# Design review: a helical minibinder against an ester cyclase

The target is an ester cyclase from Alphaproteobacteria, possibly one domain of a larger protein. Its site is a largely nonpolar surface formed by helices, strands and loops.

Target sequence: MASFHDIATRWLDLWNGDTTALDAIVAESVITHAVLIGQVTEEPMIGRDALGSWIAQMQAAMPALRFSVEVGPLIDGDLIALRWRVQGEHGAARVSFTGTDMLRVAGERIVEYWVNSDTSLMMAQMQAASPPS

Starting binder, 81 residues: DDDDASKALVELIYFYLKFQFGDAEVLAKLMKAAVDDDDDEFDFLDPNDPDVRRYRYLRDLFEEFGLSPEDKEEIFRKLLQ

The two are predicted to dock like this:
Amino acid sequence: MASFHDIATRWLDLWNGDTTALDAIVAESVITHAVLIGQVTEEPMIGRDALGSWIAQMQAAMPALRFSVEVGPLIDGDLIALRWRVQGEHGAARVSFTGTDMLRVAGERIVEYWVNSDTSLMMAQMQAASPPS
Amino acid sequence: DDDDASKALVELIYFYLKFQFGDAEVLAKLMKAAVDDDDDEFDFLDPNDPDVRRYRYLRDLFEEFGLSPEDKEEIFRKLLQ
């Protein structure tokens, strides 16, 4: 029987490249709430395949990405909450930013996922990499 | 050196776009229009259209960071891989 702590660990494993975790801990009909650039409405991303594709996109964009937990997991009822940091590099490029995940679990699988990422921190890193004008 | 700093910025912007746009095919389409500097390819009659908002965001981002045409082409090339 997978504990909520085990699910949180496998969730980080998934984002760190263990694609076998996707089918093991994420429900086929998972609902993902991530605010993306240019959206007029807060329409969720529907389904395990869509979530898996998004994770794969980020791994391909910067292969050295590594996620770690800064705070949590915090568990209350059917919810897991955690604050993560992701760090990565490609050539001279370096990223380090944070976010917060809230995961709803049913039947030992994640059925709903809310994420807020610190895009202001990503923007600051791009600004710091810019040549002075 | 200056070449390394420019490459780092391009890589960071590429990652940021992949992280924030969600759909690689839509991003590539909008990026091509931004590289070509072709505002006419997009319908600007409805400013609330998500693709119009995304396109304008790309243009503003590239202006903010002063990306050269070569930098924009490099990001576009990466998106096609």

Binder helix 1 lies against target M58, M62, F97, M122 and M126, while helix 3 reaches target I37 and Q127. All structures and binding outcomes here are computed, with nothing measured in the lab. Each variant is made from, and compared with, the best design so far, called the working design.

## 1. L12E and F65E

Binder L12 rests on target A93 and M126, and binder F65 on target M123, M126 and Q127. These replacements likely make a far looser binder. No reliable pose emerges, plausibly because both put charge against nonpolar methionine.

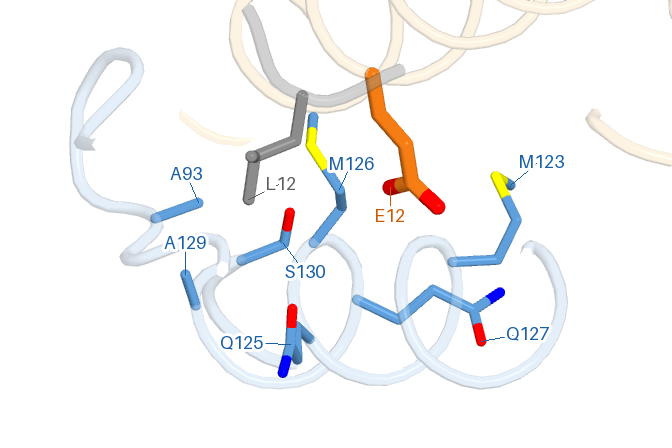
L12E near target A93 and M126, with the old side chain gray, the new one orange and target residues blue. Only one of the repeated predictions is pictured each time, with dashes for its possible hydrogen bonds; a bond that most other predictions lack is treated as absent in the text.

## 2. E11L and F19L

Binder E11 hydrogen-bonds to target H90, and binder F19 sits against target M58, F97, S117 and M122. The predicted effect is much worse binding, with no dependable pose. Losing the hydrogen bond could matter, as could fitting a branched leucine into the ring's space.

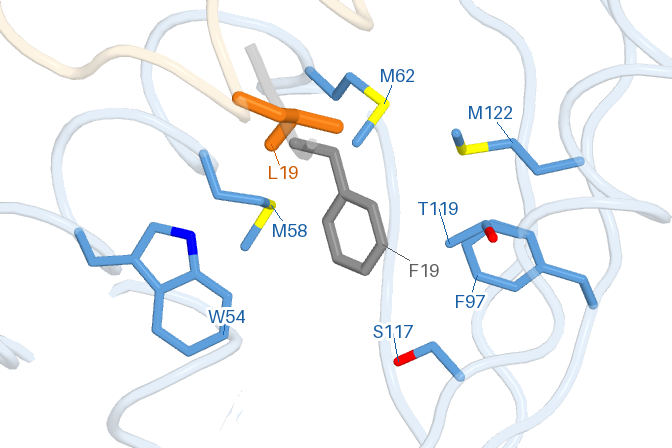
F19L among target M58, F97 and M122.

## 3. F19L, R54E, E64A and F65L

Binder F19 and F65 contact target methionines, while binder R54 and E64 hydrogen-bond to the target's I37 backbone and Q127, respectively. After these replacements, predicted affinity is far lower. Docking is uncertain, and with rings and polar anchors removed together, no single cause stands out.

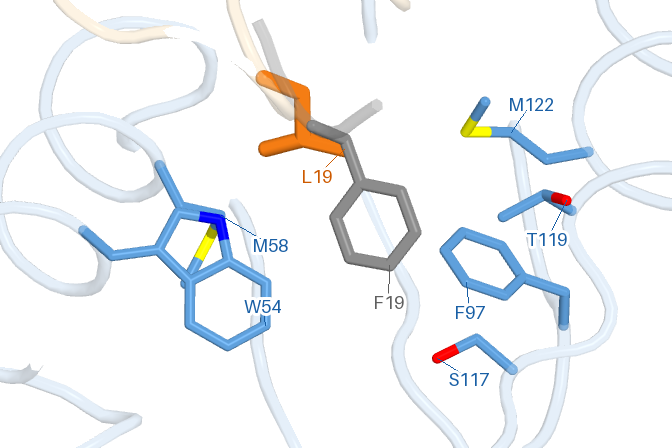
F19L beside target W54, M58 and F97.

## 4. F19Q, R53I, Y57F and K72I

Binder F19 touches target M58 and F97, binder R53 target V40, and binder Y57 target I37; binder K72 has no steady partner. The computed verdict is strongly destabilizing for binding. The complex is unresolved, perhaps because glutamine's polar amide suits position 19's oily surroundings poorly.

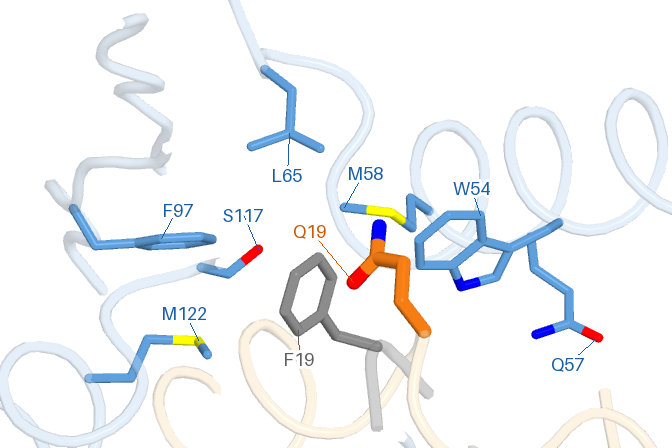
F19Q overlaid on the earlier pose, near target M58 and F97.

## 5. D4E, A34L and Y57F

Binder D4 grazes target A92, binder A34 has no lasting contact, and binder Y57 leans on target I37. This variant likely binds neither tighter nor looser, so it is not kept. E4 settles against target A92 and F57 still meets target I37, suggesting that the tyrosine hydroxyl is dispensable.

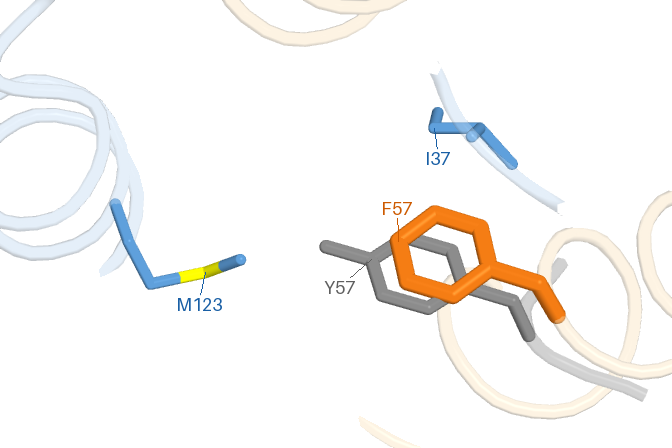
Y57F beside target I37 and M123.

## 6. Y14W and G22E

Binder Y14 rests on target A61, and binder G22, in the loop after helix 1, brushes target L36 and Q57. In short, the prediction is much worse. The binder finds no convincing placement. Tryptophan may be too bulky, or the turn may need glycine's flexibility.

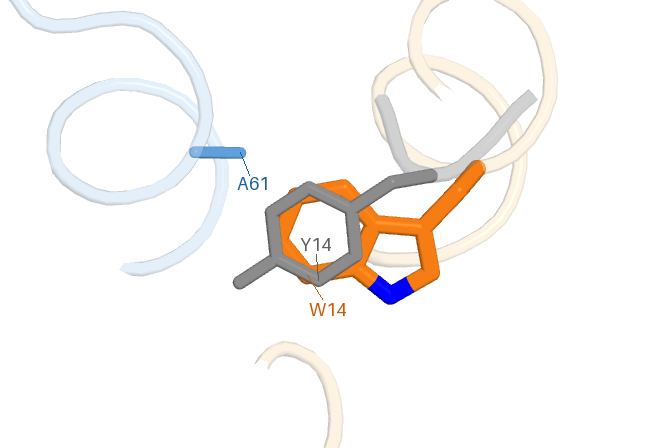
Y14W overlaid on the earlier pose, beside target A61.

## 7. D4N, I13L, F15I and E64Q

Binder F15 nestles among target M58, M62, L65, V95 and F97. Binder D4 skims target A92, binder I13 touches target M126, and binder E64 hydrogen-bonds to target Q127. Modelled affinity is lower after these replacements.

L13 keeps its partner, but I15 reaches only target M62 and H90, Q64 loses the hydrogen bond, and N4 has no steady contact. Isoleucine probably underfills the ring's pocket, though the other changes may contribute.

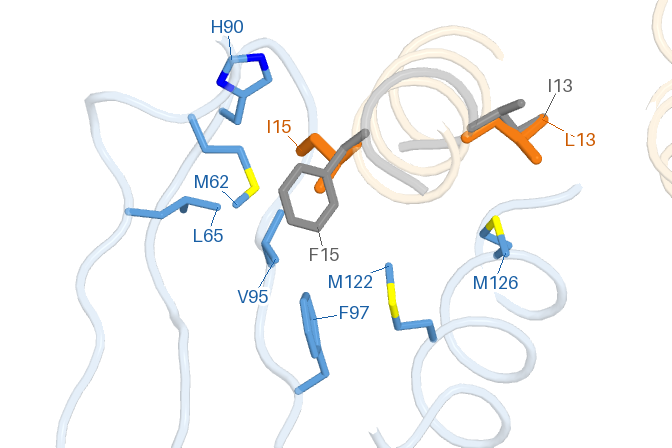
F15I and I13L near target M62, H90, F97 and M126.

## 8. F21V and E64P

Binder F21 covers target I37, and binder E64, in helix 3, bonds to target Q127. The pair is predicted to destabilize binding severely, leaving no trustworthy pose. Valine offers less surface, and proline may disrupt the helix as well as removing the hydrogen bond.

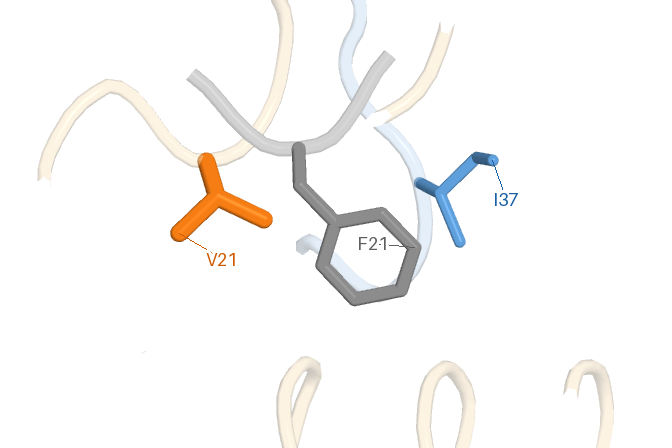
F21V overlaid on the earlier pose, beside target I37.

## 9. E11S, K18A and Y57F

Binder E11 bonds to target H90, binder K18 lies along target Q57 and A61, and binder Y57 meets target I37. These replacements likely make a tighter binder, and all enter the working design.

S11 only grazes target H90 and A93, while A18 retains the backbone hydrogen bond to target Q57. Binder F15 gains target A61 and M122, and binder F19 gains target T119. Smaller side chains may let helix 1 seat better. F57 still touches target I37 and was part of neutral variant 5, so it seems the least likely cause.

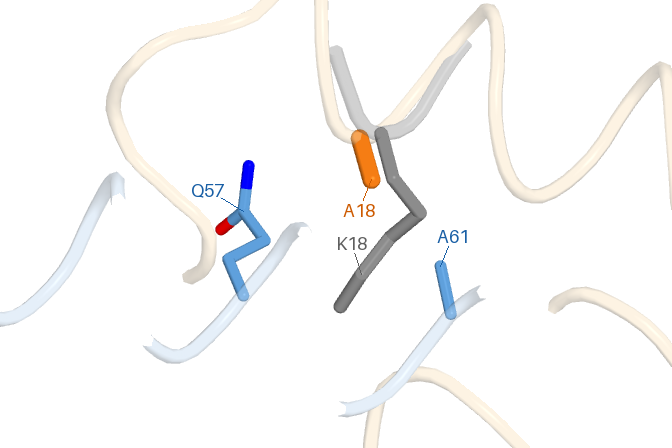
K18A beside target Q57 and A61.

## 10. F15H, R54L and L61F

Binder F15 fills the pocket around target M58 and F97, binder R54 bonds to the target's I37 backbone, and binder L61 skims target M123 and M126. Predicted binding is far worse, with no settled pose. A polar ring in the pocket and the loss of arginine's hydrogen bond are both plausible causes.

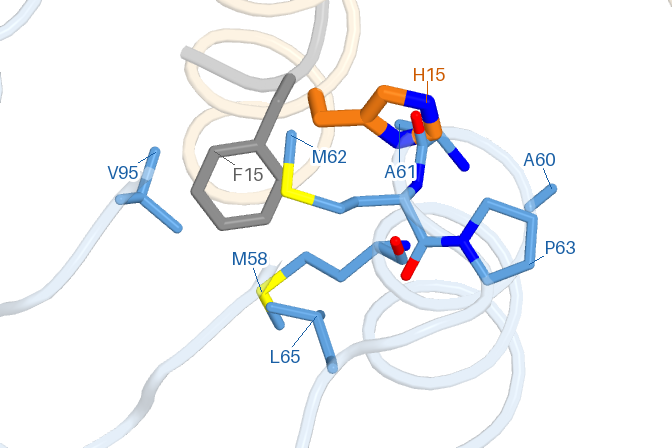
F15H overlaid on the earlier pose, near target M58, M62 and L65.

## 11. F19M and R53V

Binder F19 contacts target M58, F97, S117, T119 and M122, and binder R53 touches target V40. After these replacements, computed affinity is higher, and both are carried forward.

M19 keeps target M58, F97 and the backbone hydrogen bond to target W54. V53 meets target G38, and binder A18 gains target M58. Flexible, unbranched methionine may fit where leucine does not, although neither is tested alone.

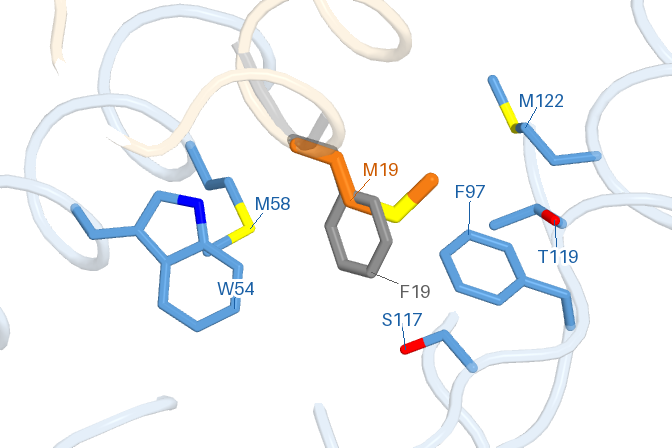
F19M among target W54, M58 and F97.

## 12. D4E, S6R and D71E

Binder D4 lightly touches target A92, while binder S6 and D71 have no steady partners. The predicted verdict is neutral for binding, and the working design stands. R6 reaches target P131, but that contact is probably too peripheral to matter.

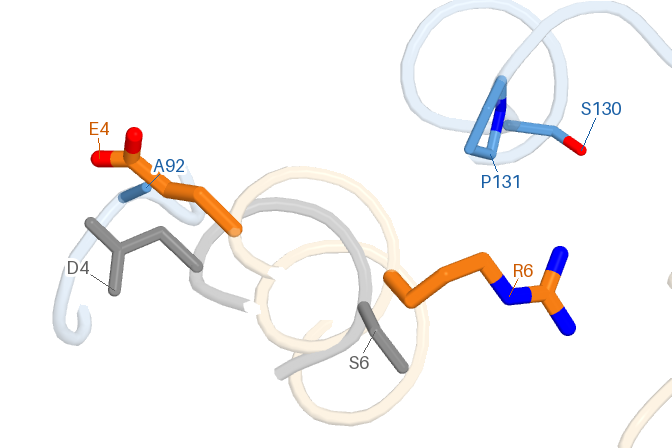
S6R and D4E near target A92, S130 and P131.

## 13. A5P, M19K and F21Y

Binder A5 grazes target A129 and P131, binder M19 lies against target M58 and F97, and binder F21 covers target I37. The variant likely binds far more loosely, and its pose is uncertain. Burying lysine's charge is a likely cost, though proline in helix 1 or the added hydroxyl could also hurt.

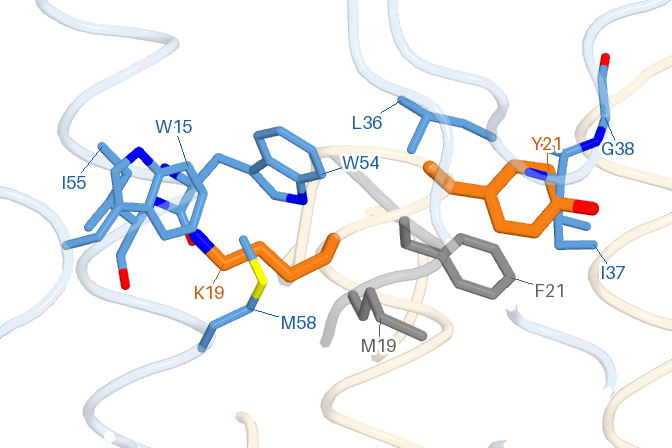
F21Y and M19K overlaid on the earlier pose, near target I37, W54 and M58.

## 14. L12K, Y16H, F21E and E64I

Binder L12 and Y16 share target M126, with Y16 also on target M122 and M123. Binder F21 meets target I37, and binder E64 bonds to target Q127. The forecast is much worse binding, without a credible pose. Charged or polar groups probably clash with these nonpolar patches, while isoleucine cannot replace the hydrogen bond.

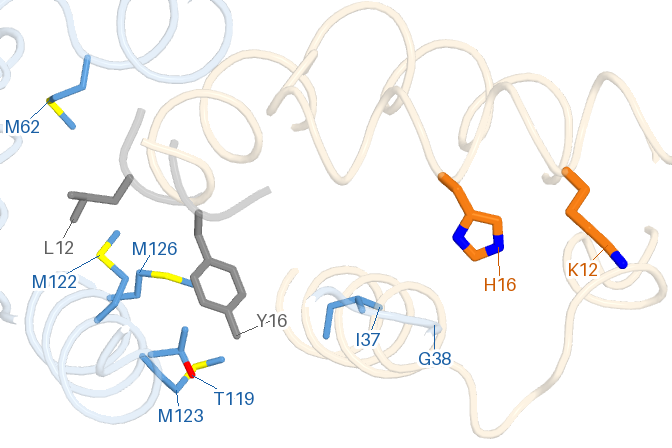
L12K and Y16H overlaid on the earlier pose, near target M122, M123 and M126.

## 15. S11D, R54A and L61F

Binder S11 brushes target M62, H90 and A93, and binder L61 skims target M123 and M126. Binder R54 touches target I37 and G38 and bonds to the I37 backbone. Predicted affinity is far lower afterward.

D11 hydrogen-bonds to target H90 and F61 engages both methionines, but A54 hardly reaches the loop, and binder A24 loses its backbone bond to target Q57. Losing the arginine anchor may outweigh the gains, though the new side chains could carry their own costs.

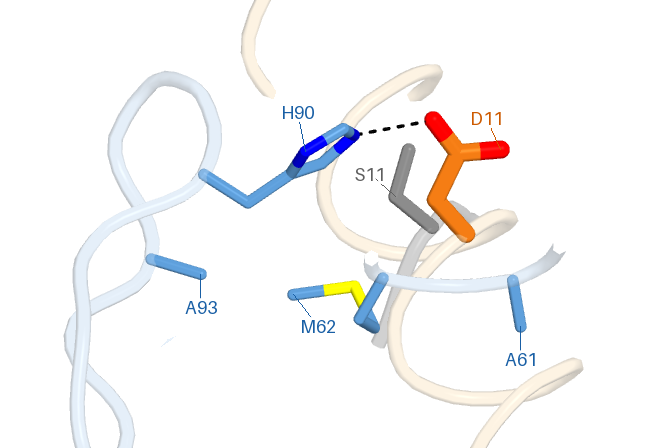
S11D near target M62, H90 and A93.

## 16. Y14N, F21H, R54H and F57L

Binder Y14 rests on target A61, while binder F21, R54 and F57 surround target I37. The modelled verdict is heavily destabilizing for binding. No clear pose remains, possibly because so much of the grip on I37 changes at once.

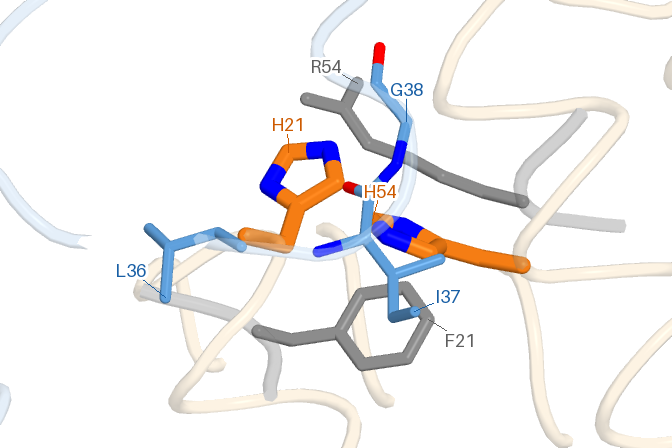
F21H and R54H overlaid on the earlier pose, near target L36, I37 and G38.

## 17. A8Q, L12N, F15K and M19R

Binder A8 touches target A92 and A93, binder L12 target A93 and M126, and binder F15 and M19 share target M58 and F97. These replacements likely make a much looser binder. Placement is unreliable, as might be expected when helix 1's nonpolar face turns polar and charged.

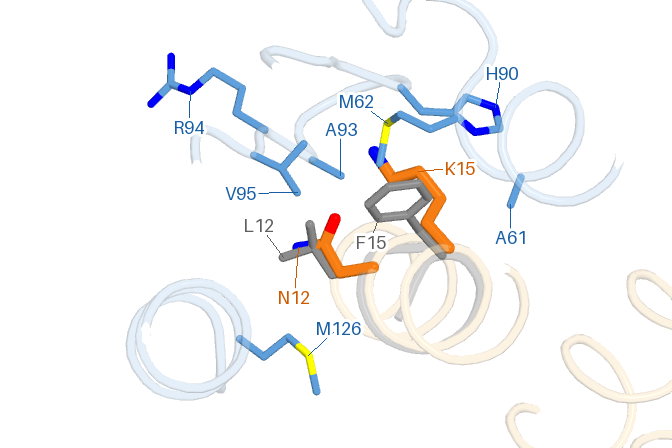
L12N and F15K overlaid on the earlier pose, near target M62, V95 and M126.

## 18. L12M, I13A, A33I and F42V

Binder L12 sits on target A93 and M126, binder I13 just brushes target M126, and binder A33 and F42 lack steady target contacts. In a word, the prediction is better, and all four join the working design.

M12 keeps leucine's partners and adds target M62, V95 and Q125. Binder S11 now hydrogen-bonds to target H90 and binder Y14 to target Q57, although the binder's backbone bonds to Q57 disappear. Methionine's reach is a plausible explanation, but it is not isolated. A13 remains marginal, and I33 and V42 stay off the target.

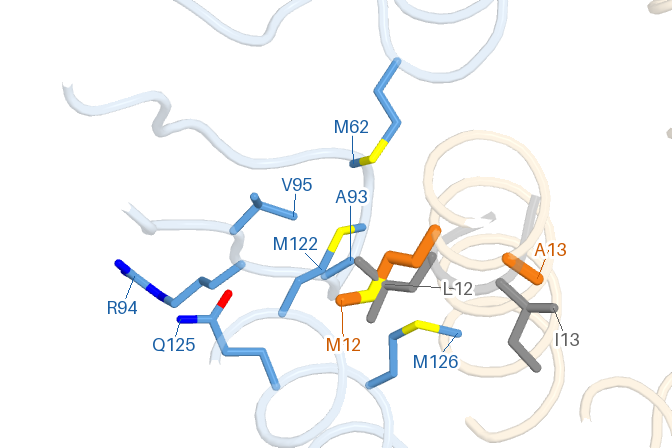
L12M and I13A near target M62, V95, Q125 and M126.

## 19. Q20A, P50K and E64K

Binder Q20 touches target I37 and bonds to it backbone to backbone, binder P50 grazes target G38, and binder E64 bonds to target Q127. After these replacements, computed affinity is lower, so they are dropped.

A20 preserves the backbone bond and K50 forms a salt bridge with target E43. However, K64 touches target Q127 without hydrogen-bonding, and the bonds from binder S11 and Y14 vanish. These losses may outweigh the salt bridge.

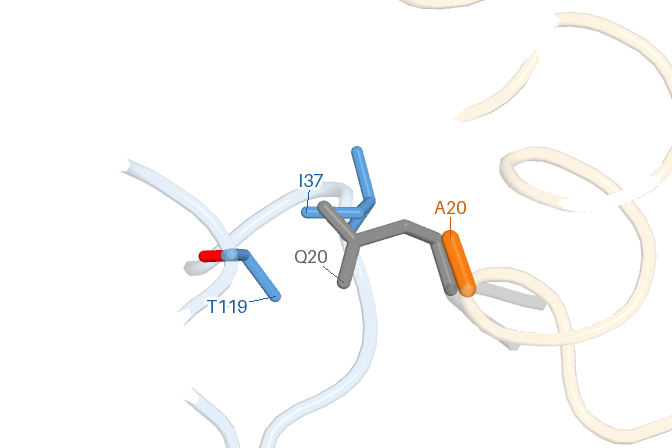
Q20A near target I37 and T119.

## What this target wants

The best design is variant 18, carrying E11S, L12M, I13A, K18A, F19M, A33I, F42V, R53V and Y57F. Its interface is confidently modelled, and it is predicted to bind far better than the start.

Final binder: DDDDASKALVSMAYFYLAMQFGDAEVLAKLMKIAVDDDDDEVDFLDPNDPDVVRYRFLRDLFEEFGLSPEDKEEIFRKLLQ

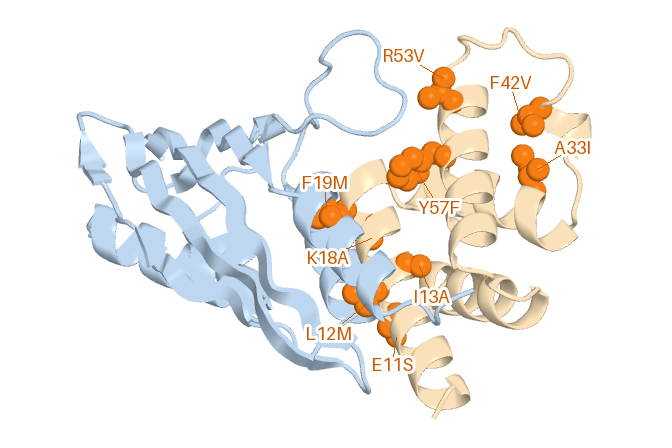
The final complex, with the target pale blue, the binder pale orange and side chains that differ from the start as orange spheres.

The predictions favor a nonpolar face on binder helix 1: phenylalanine at 15 in the pocket around target M58, M62 and F97, flexible methionines at 12 and 19, and small neighbors at 11 and 18. Binder Y16 and F65 cover target M123 and M126, while binder F21 and F57 cover target I37.

They also favor keeping the polar anchors: binder R54 to the target's I37 backbone, E64 to target Q127, and Y14 to target Q57. Because the replacements come in groups, each preference is an inference. The predictions argue against polar or charged side chains at binder 12, 15, 19 and 21, prolines within helices, and giving up an anchor for new peripheral contacts.